Antibody substitutions against an IPT/TIG domain of the hepatocyte growth factor receptor

A lone tryptophan, set in a loop, marks the site examined here on an IPT/TIG domain of the hepatocyte growth factor receptor from Pongo abelii. The binder is an antibody Fv. All structures and binding changes are computed rather than measured.

Target sequence: PAIYKVFPSSAPLEGGTRLTICGWDFGFRRNNKFDLKKTRVLLGNESCTLTLSESTMNILKCTVGPAMNKHFNMSIIISNGHGTTQYSTFSYV

Starting design: VH: QVQLQQWGAGLLKPSETLSLTCAVYGGSYSDILISWIRQPPGKGLEWIGEIFDFEDTAYNPSLKSRVTMSVDTSKNQFSLKVSSVTAADTAVYFCARVDFKNFMIQVWGKGTTVTVSS VL: QSVLTQPPSASGTPGQRVSISCSGSSSNIGNNPVWWYQQLPGTAPKLLIFGNNKRPSGVPDRFSGSKSGTSASLAISGLRSEDEADYYCAAVDNSSNESVFGTGTKVTVL

Co-folded model of the target and the binder:
Amino acid sequence: PAIYKVFPSSAPLEGGTRLTICGWDFGFRRNNKFDLKKTRVLLGNESCTLTLSESTMNILKCTVGPAMNKHFNMSIIISNGHGTTQYSTFSYV
Amino acid sequence: QVQLQQWGAGLLKPSETLSLTCAVYGGSYSDILISWIRQPPGKGLEWIGEIFDFEDTAYNPSLKSRVTMSVDTSKNQFSLKVSSVTAADTAVYFCARVDFKNFMIQVWGKGTTVTVSS
Amino acid sequence: QSVLTQPPSASGTPGQRVSISCSGSSSNIGNNPVWWYQQLPGTAPKLLIFGNNKRPSGVPDRFSGSKSGTSASLAISGLRSEDEADYYCAAVDNSSNESVFGTGTKVTVL
């Protein structure tokens, strides 16, 4: 997988902000079929909850959870069953 | 197929506001990402900012105080405004659409030449 | 305000291999994918390489990209006269979520 950009780049501590992650190859392809079943999005140590019905091989929609404290430049890690990629420009403010 | 048409004011005086429009034709209108890039004469490319899905923006920090991007959703027209222009804002201004299906930033507009006089 | 550093020019004769470097930092190239654009004289840029080393459909395989650490490289093998253009690298910078372009390299054939 590869990440181009993440929108928005920050969210309030309460959580519930939906991120749009733009890029490539976010899913798993086998026998001319592909899906996002093996796709995971981590924000720091926590999952960013995917909305599969709105996600594609090129766009992931996921919802962040709450945070206790402000954090700057947190890592977003995506895995798709074949590999991983990292993007480090998200903050809780 | 996706096409971009650009227009706007070409000749400005210092302190005026630059205003450019980019219309998007064809392709999917969901998850649209439009980037604005400029190129001063004989110089390299400078990213100005981008707007995603009619809402979310990111801006070049050095320009952020003077730049506003907006969209007319009924017409799929994207606008760029740069306030308080100087001669340093003289450039060719491009809009570009990111195509997530195949490639990133695959379609560029032809550019709009903007000249700020003295 | 970060920029990606490229040599201002590179040259070769037809058939040669030319490489263009792109130097950045951990906040851009180190953590993020690199793009390459070709700008022929008088035209808008065109995507040449995406995701460090992938070619879009229609780009000849004599164009290749690579990345190591905080540097990226575009190689043109079998140089042709139509390759005379300006070439730009690009990446996202983590510190401001901005896109940054390289300073540009003018490739001259002959």

HC and LC mark the binder's heavy and light chains, and residues without either prefix are the target's. Numbering runs sequentially along each chain and follows no antibody scheme. Each variant is made from, and compared with, the best design so far.

Is predicted binding stronger or weaker with HC E50K, in CDR-H2? The starting design cannot be placed reliably on the target, so the glutamate's contacts are unknown. Binding comes out weaker. The charge reversal may be responsible, though no dependable structure shows how.

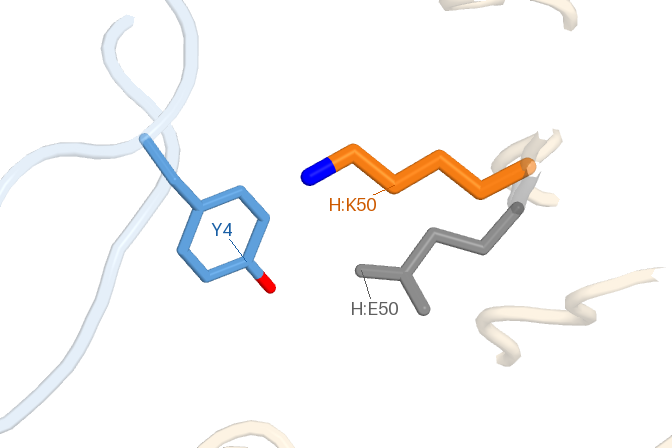
HC E50K near target Y4, with the old side chain overlaid in gray, the new one in orange and the target in blue. Each close-up shows one of several predicted models, with close polar atoms joined by dashes; the discussion ignores those that don't recur across predictions.

Does LC V92L, in CDR-L3, enhance binding? The valine's partners are likewise unknown. No, predicted binding is about the same, and valine stays. A slightly larger aliphatic side chain seems tolerable.

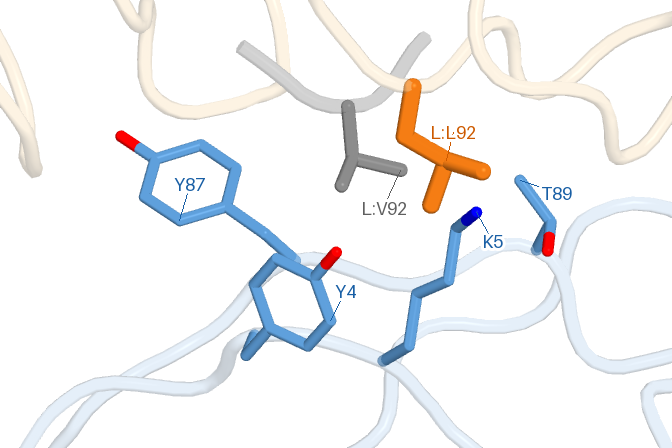
LC V92L with target Y4, K5, Y87 and T89.

Is HC E50Q/F100L a help, a hindrance or neither? It alters CDR-H2 and CDR-H3, whose contacts are still undefined. A hindrance, by prediction. A charge and an aromatic ring go together, so neither loss can be blamed alone.

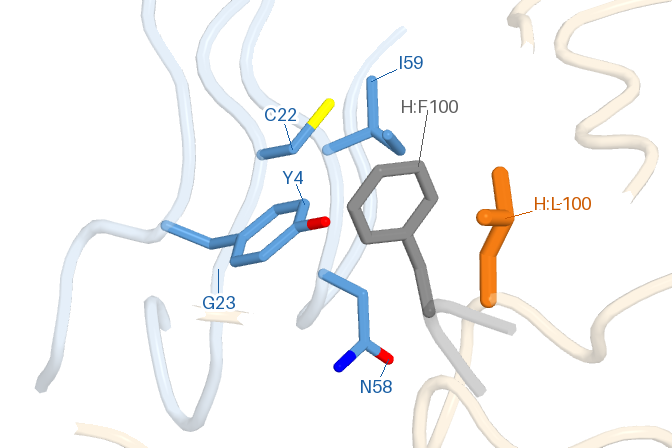
HC F100L with target Y4, C22, G23, N58 and I59.

Does LC S99M, replacing a CDR-L3 serine of unknown contacts, disrupt association? Yes, modelled association suffers. Methionine adds length and removes a hydroxyl, and either could matter.

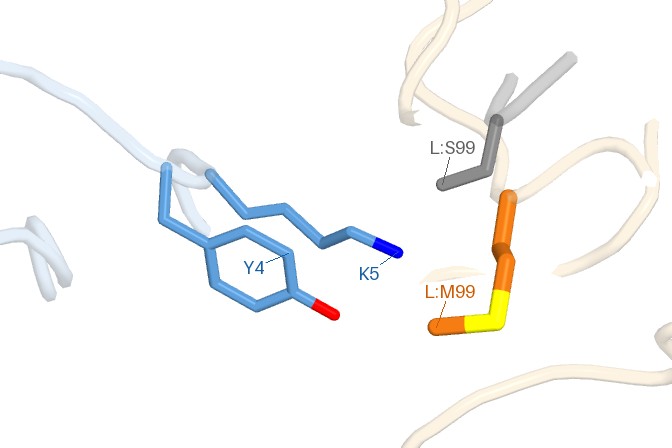
LC S99M with target Y4 and K5.

How would binding shift with LC S99Q, at the same serine? It is predicted to weaken. Glutamine can form hydrogen bonds yet also loses ground, which suggests that size matters here.

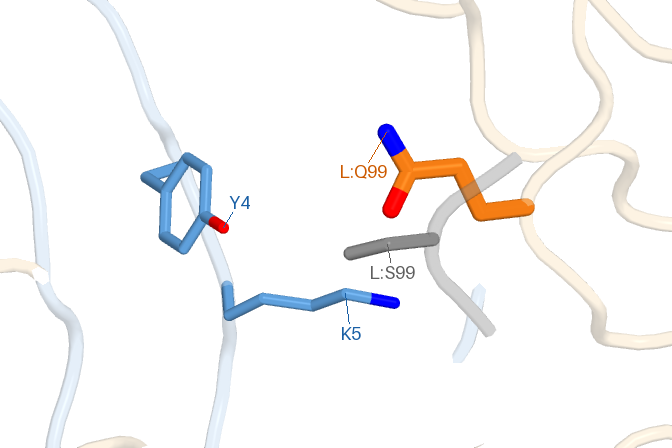
LC S99Q with target Y4 and K5.

Stronger or weaker: which describes HC L33W, at a CDR-H1 leucine with no established partners? Weaker, as computed. The indole may be too bulky, but the pose is too uncertain to tell.

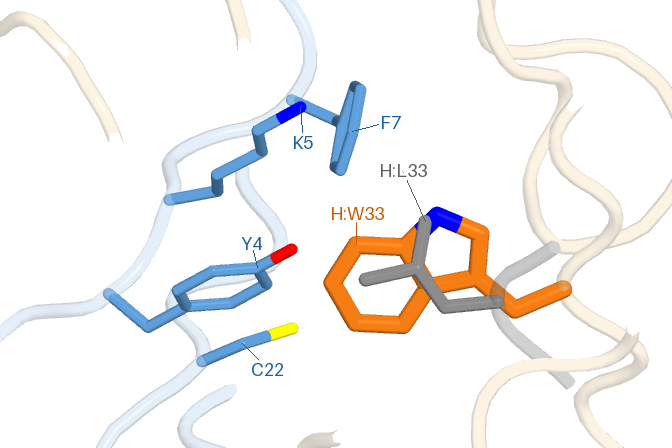
HC L33W with target Y4, K5, F7 and C22.

Does HC K101D, at a CDR-H3 lysine whose contacts are unknown, enhance binding? Yes, predicted binding improves, and this becomes the best design so far. The binder now takes a credible pose, in which the aspartate only grazes N58. So slight a contact does not explain the gain; removing an unfavorable positive charge might.

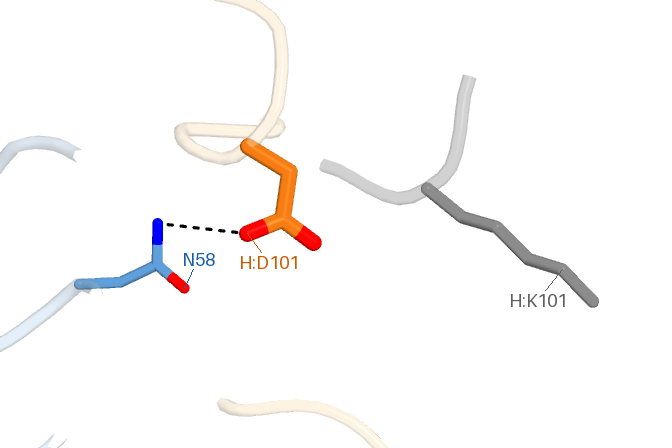
HC K101D with target N58.

What is the verdict on HC E50M/F100H: help, hindrance or neither? HC E50 lies against Y4 and K5, with a hydrogen bond to the first and a salt bridge to the second, while HC F100 rests on C22, N58 and I59. A severe hindrance, the prediction says, and no reliable pose remains. Methionine cannot keep the salt bridge and histidine offers a smaller, more polar ring, so both may contribute.

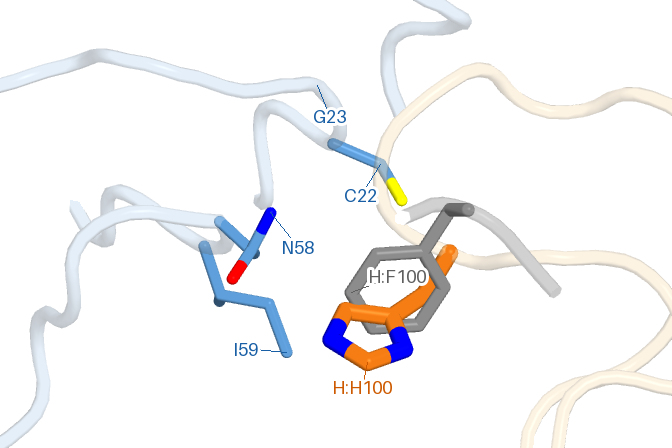
HC F100H with target C22, G23, N58 and I59.

Does HC L33I, at a leucine that just brushes Y4 and F7, disrupt association? No, modelled association is essentially unaffected, and leucine stays. Isoleucine makes no lasting contact, and HC F52 loses its packing against C22. These contacts appear to count for little in this design.

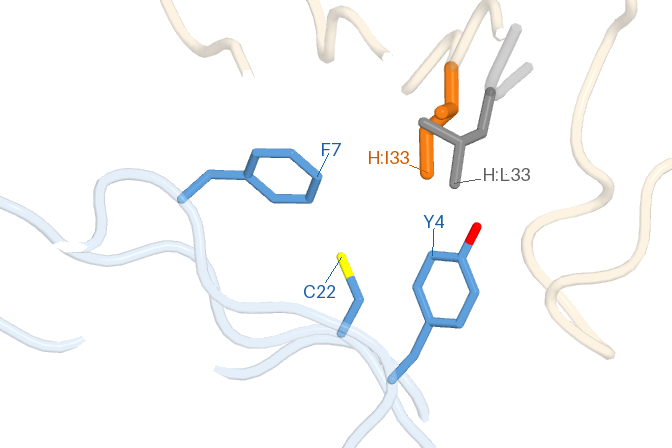
HC L33I with target Y4, F7 and C22.

How would binding shift if the binder took on HC F100W/LC V92D? The phenylalanine sits against C22, N58 and I59, and the valine against Y4 and K5. It is expected to weaken sharply, and the pose becomes uncertain. The larger ring may crowd its patch, or burying a carboxylate may be costly; the pair cannot separate these effects.

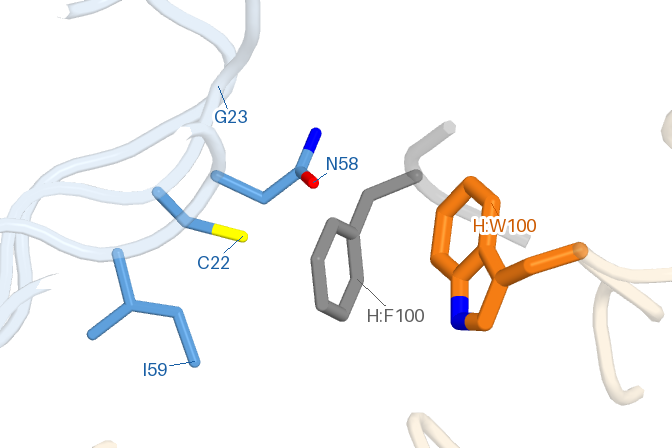
HC F100W with target C22, G23, N58 and I59.

Is binding stronger or weaker with HC T57I/LC V92Y? The CDR-H2 threonine scarcely reaches F7, while the valine meets Y4 and K5. Much weaker, by prediction, with no trustworthy pose. Tyrosine may overfill a space that earlier tolerated leucine, though the HC substitution could also be responsible.

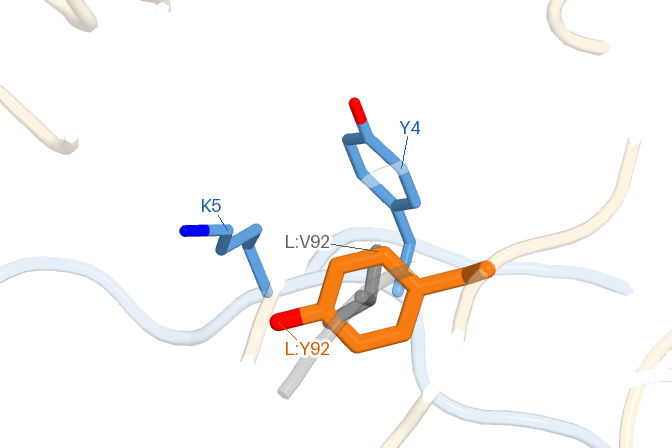
LC V92Y with target Y4 and K5.

Does LC S99L, at the serine that now hydrogen-bonds to K5, enhance binding? No, it greatly reduces predicted binding and leaves the pose unresolved. With methionine, glutamine and leucine all worse, this position probably needs a small hydrogen-bonding side chain.

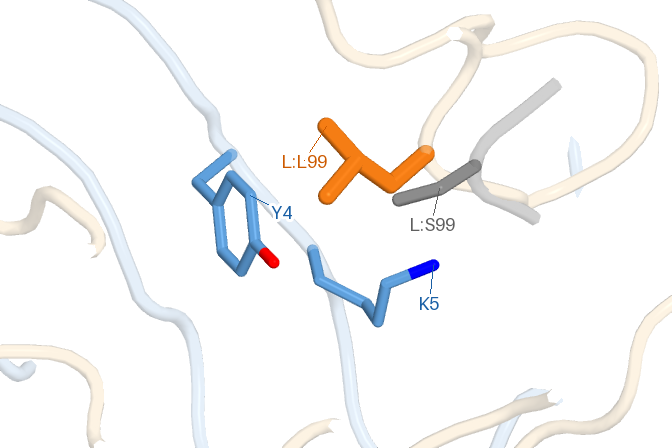
LC S99L with target Y4 and K5.

Would LC N97D help, hinder or do neither? This CDR-L3 asparagine nestles against K5, Y87 and T89, and hydrogen-bonds to Y87 and the V6 backbone. It hinders computed binding badly, and the binder has no settled placement. Aspartate keeps the shape but adds charge and cannot donate a hydrogen bond, either of which could explain the loss.

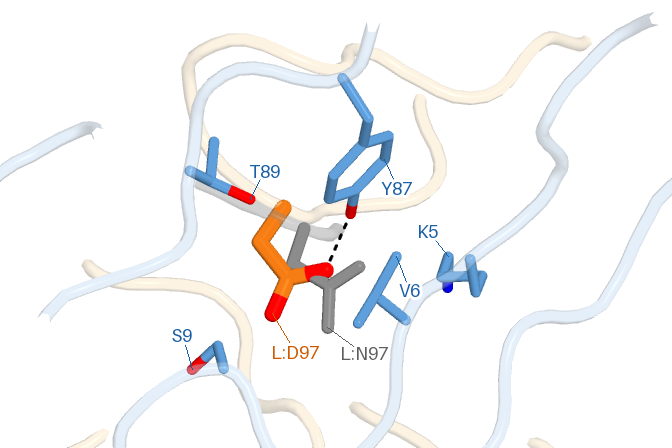
LC N97D with target K5, V6, S9, Y87 and T89.

Does LC N97M, replacing that same hydrogen-bonded asparagine, disrupt association? Yes, predicted association falls steeply, again without a clear pose. Since a neutral replacement also fares badly, loss of the amide's hydrogen bonds is the likeliest shared cause.

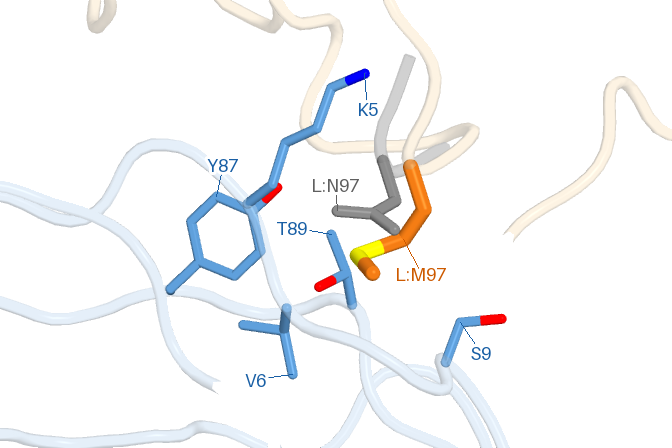
LC N97M with target K5, V6, S9, Y87 and T89.

Which way would binding move with HC D31N/N102D? HC D31, in CDR-H1, skims I59, and HC N102, in CDR-H3, has no consistent partner. It is predicted to strengthen, and both substitutions are carried forward. HC N31 lies against I59 and hydrogen-bonds to K61, while HC D102 makes no steady contact.

Elsewhere, HC D56 gains packing with P8, HC F100 with Y4 and LC F50 with W24, while HC A58 parts from F7 and LC N94 from Y87. The benefit may come from the new hydrogen bond or this wider resettling, and neither substitution can claim it alone.

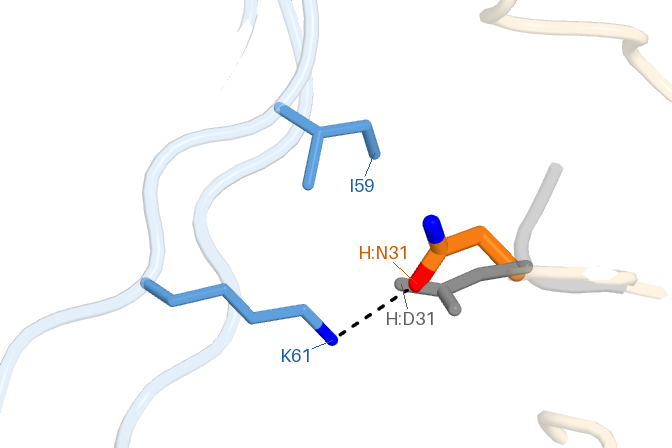
HC D31N with target I59 and K61.

Stronger or weaker: which fits HC V98I, at a CDR-H3 valine with no stable hold on the target? Stronger, as modelled, and the substitution is kept. Isoleucine reaches Y4, and HC F100 picks up packing against G23 and N58. The extra carbon probably fills a small gap beside the tyrosine.

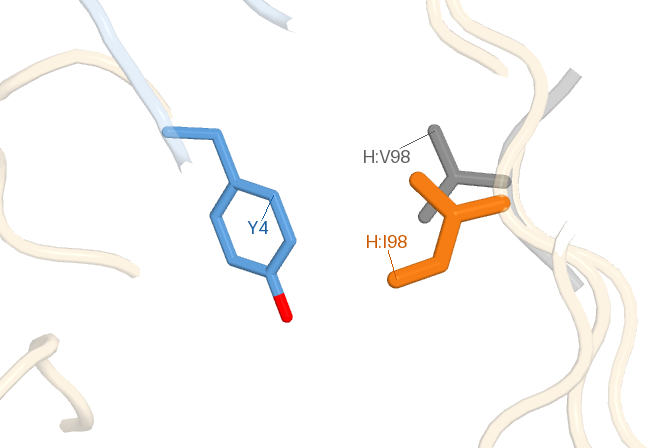
HC V98I with target Y4.

The best design overall carries HC D31N/V98I/K101D/N102D with an unchanged LC. It is predicted to bind far better than the start, with moderate confidence in its interface.

Final design: VH: QVQLQQWGAGLLKPSETLSLTCAVYGGSYSNILISWIRQPPGKGLEWIGEIFDFEDTAYNPSLKSRVTMSVDTSKNQFSLKVSSVTAADTAVYFCARIDFDDFMIQVWGKGTTVTVSS VL: QSVLTQPPSASGTPGQRVSISCSGSSSNIGNNPVWWYQQLPGTAPKLLIFGNNKRPSGVPDRFSGSKSGTSASLAISGLRSEDEADYYCAAVDNSSNESVFGTGTKVTVL

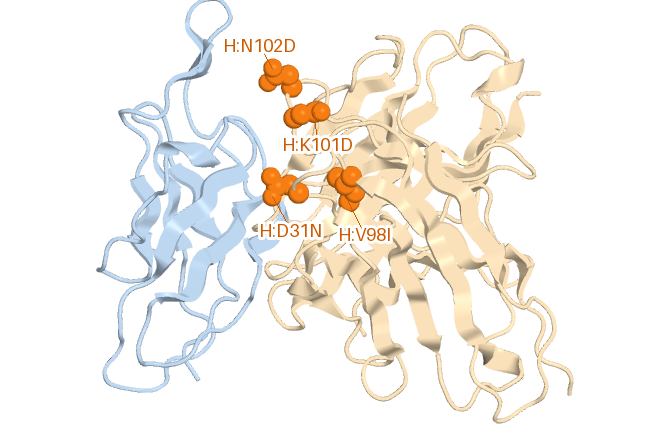
The final complex, with the target pale blue, the binder pale orange and the side chains that differ from the start as orange spheres.

What does this target want from a binder? Around the strand residues Y4 and K5, the predictions favor glutamate at HC 50 for a salt bridge and hydrogen bond, a small hydroxyl at LC 99, and aliphatic packing from HC I98 and LC V92. Nearby, they favor an amide at LC 97, hydrogen-bonded to Y87. HC F100 spreads its ring across Y4, C22, G23, N58 and I59, although its replacements appear only in pairs.

In the final model, W24 is surrounded by HC M104 and by LC P33, LC W35, LC F50 and LC K54, the last also pairing with D25. HC F52 and HC F54 cover T20. None of these binder positions is varied. The preferred design also has an amide at HC 31 facing K61 and aspartates at HC 101 and HC 102, the latter forming a salt bridge with R29 in the final complex.

The predictions argue against lysine at HC 50 or HC 101, tryptophan at HC 33, longer side chains at LC 99 and loss of the LC 97 amide. Less certainly, they disfavor an acidic or aromatic residue at LC 92.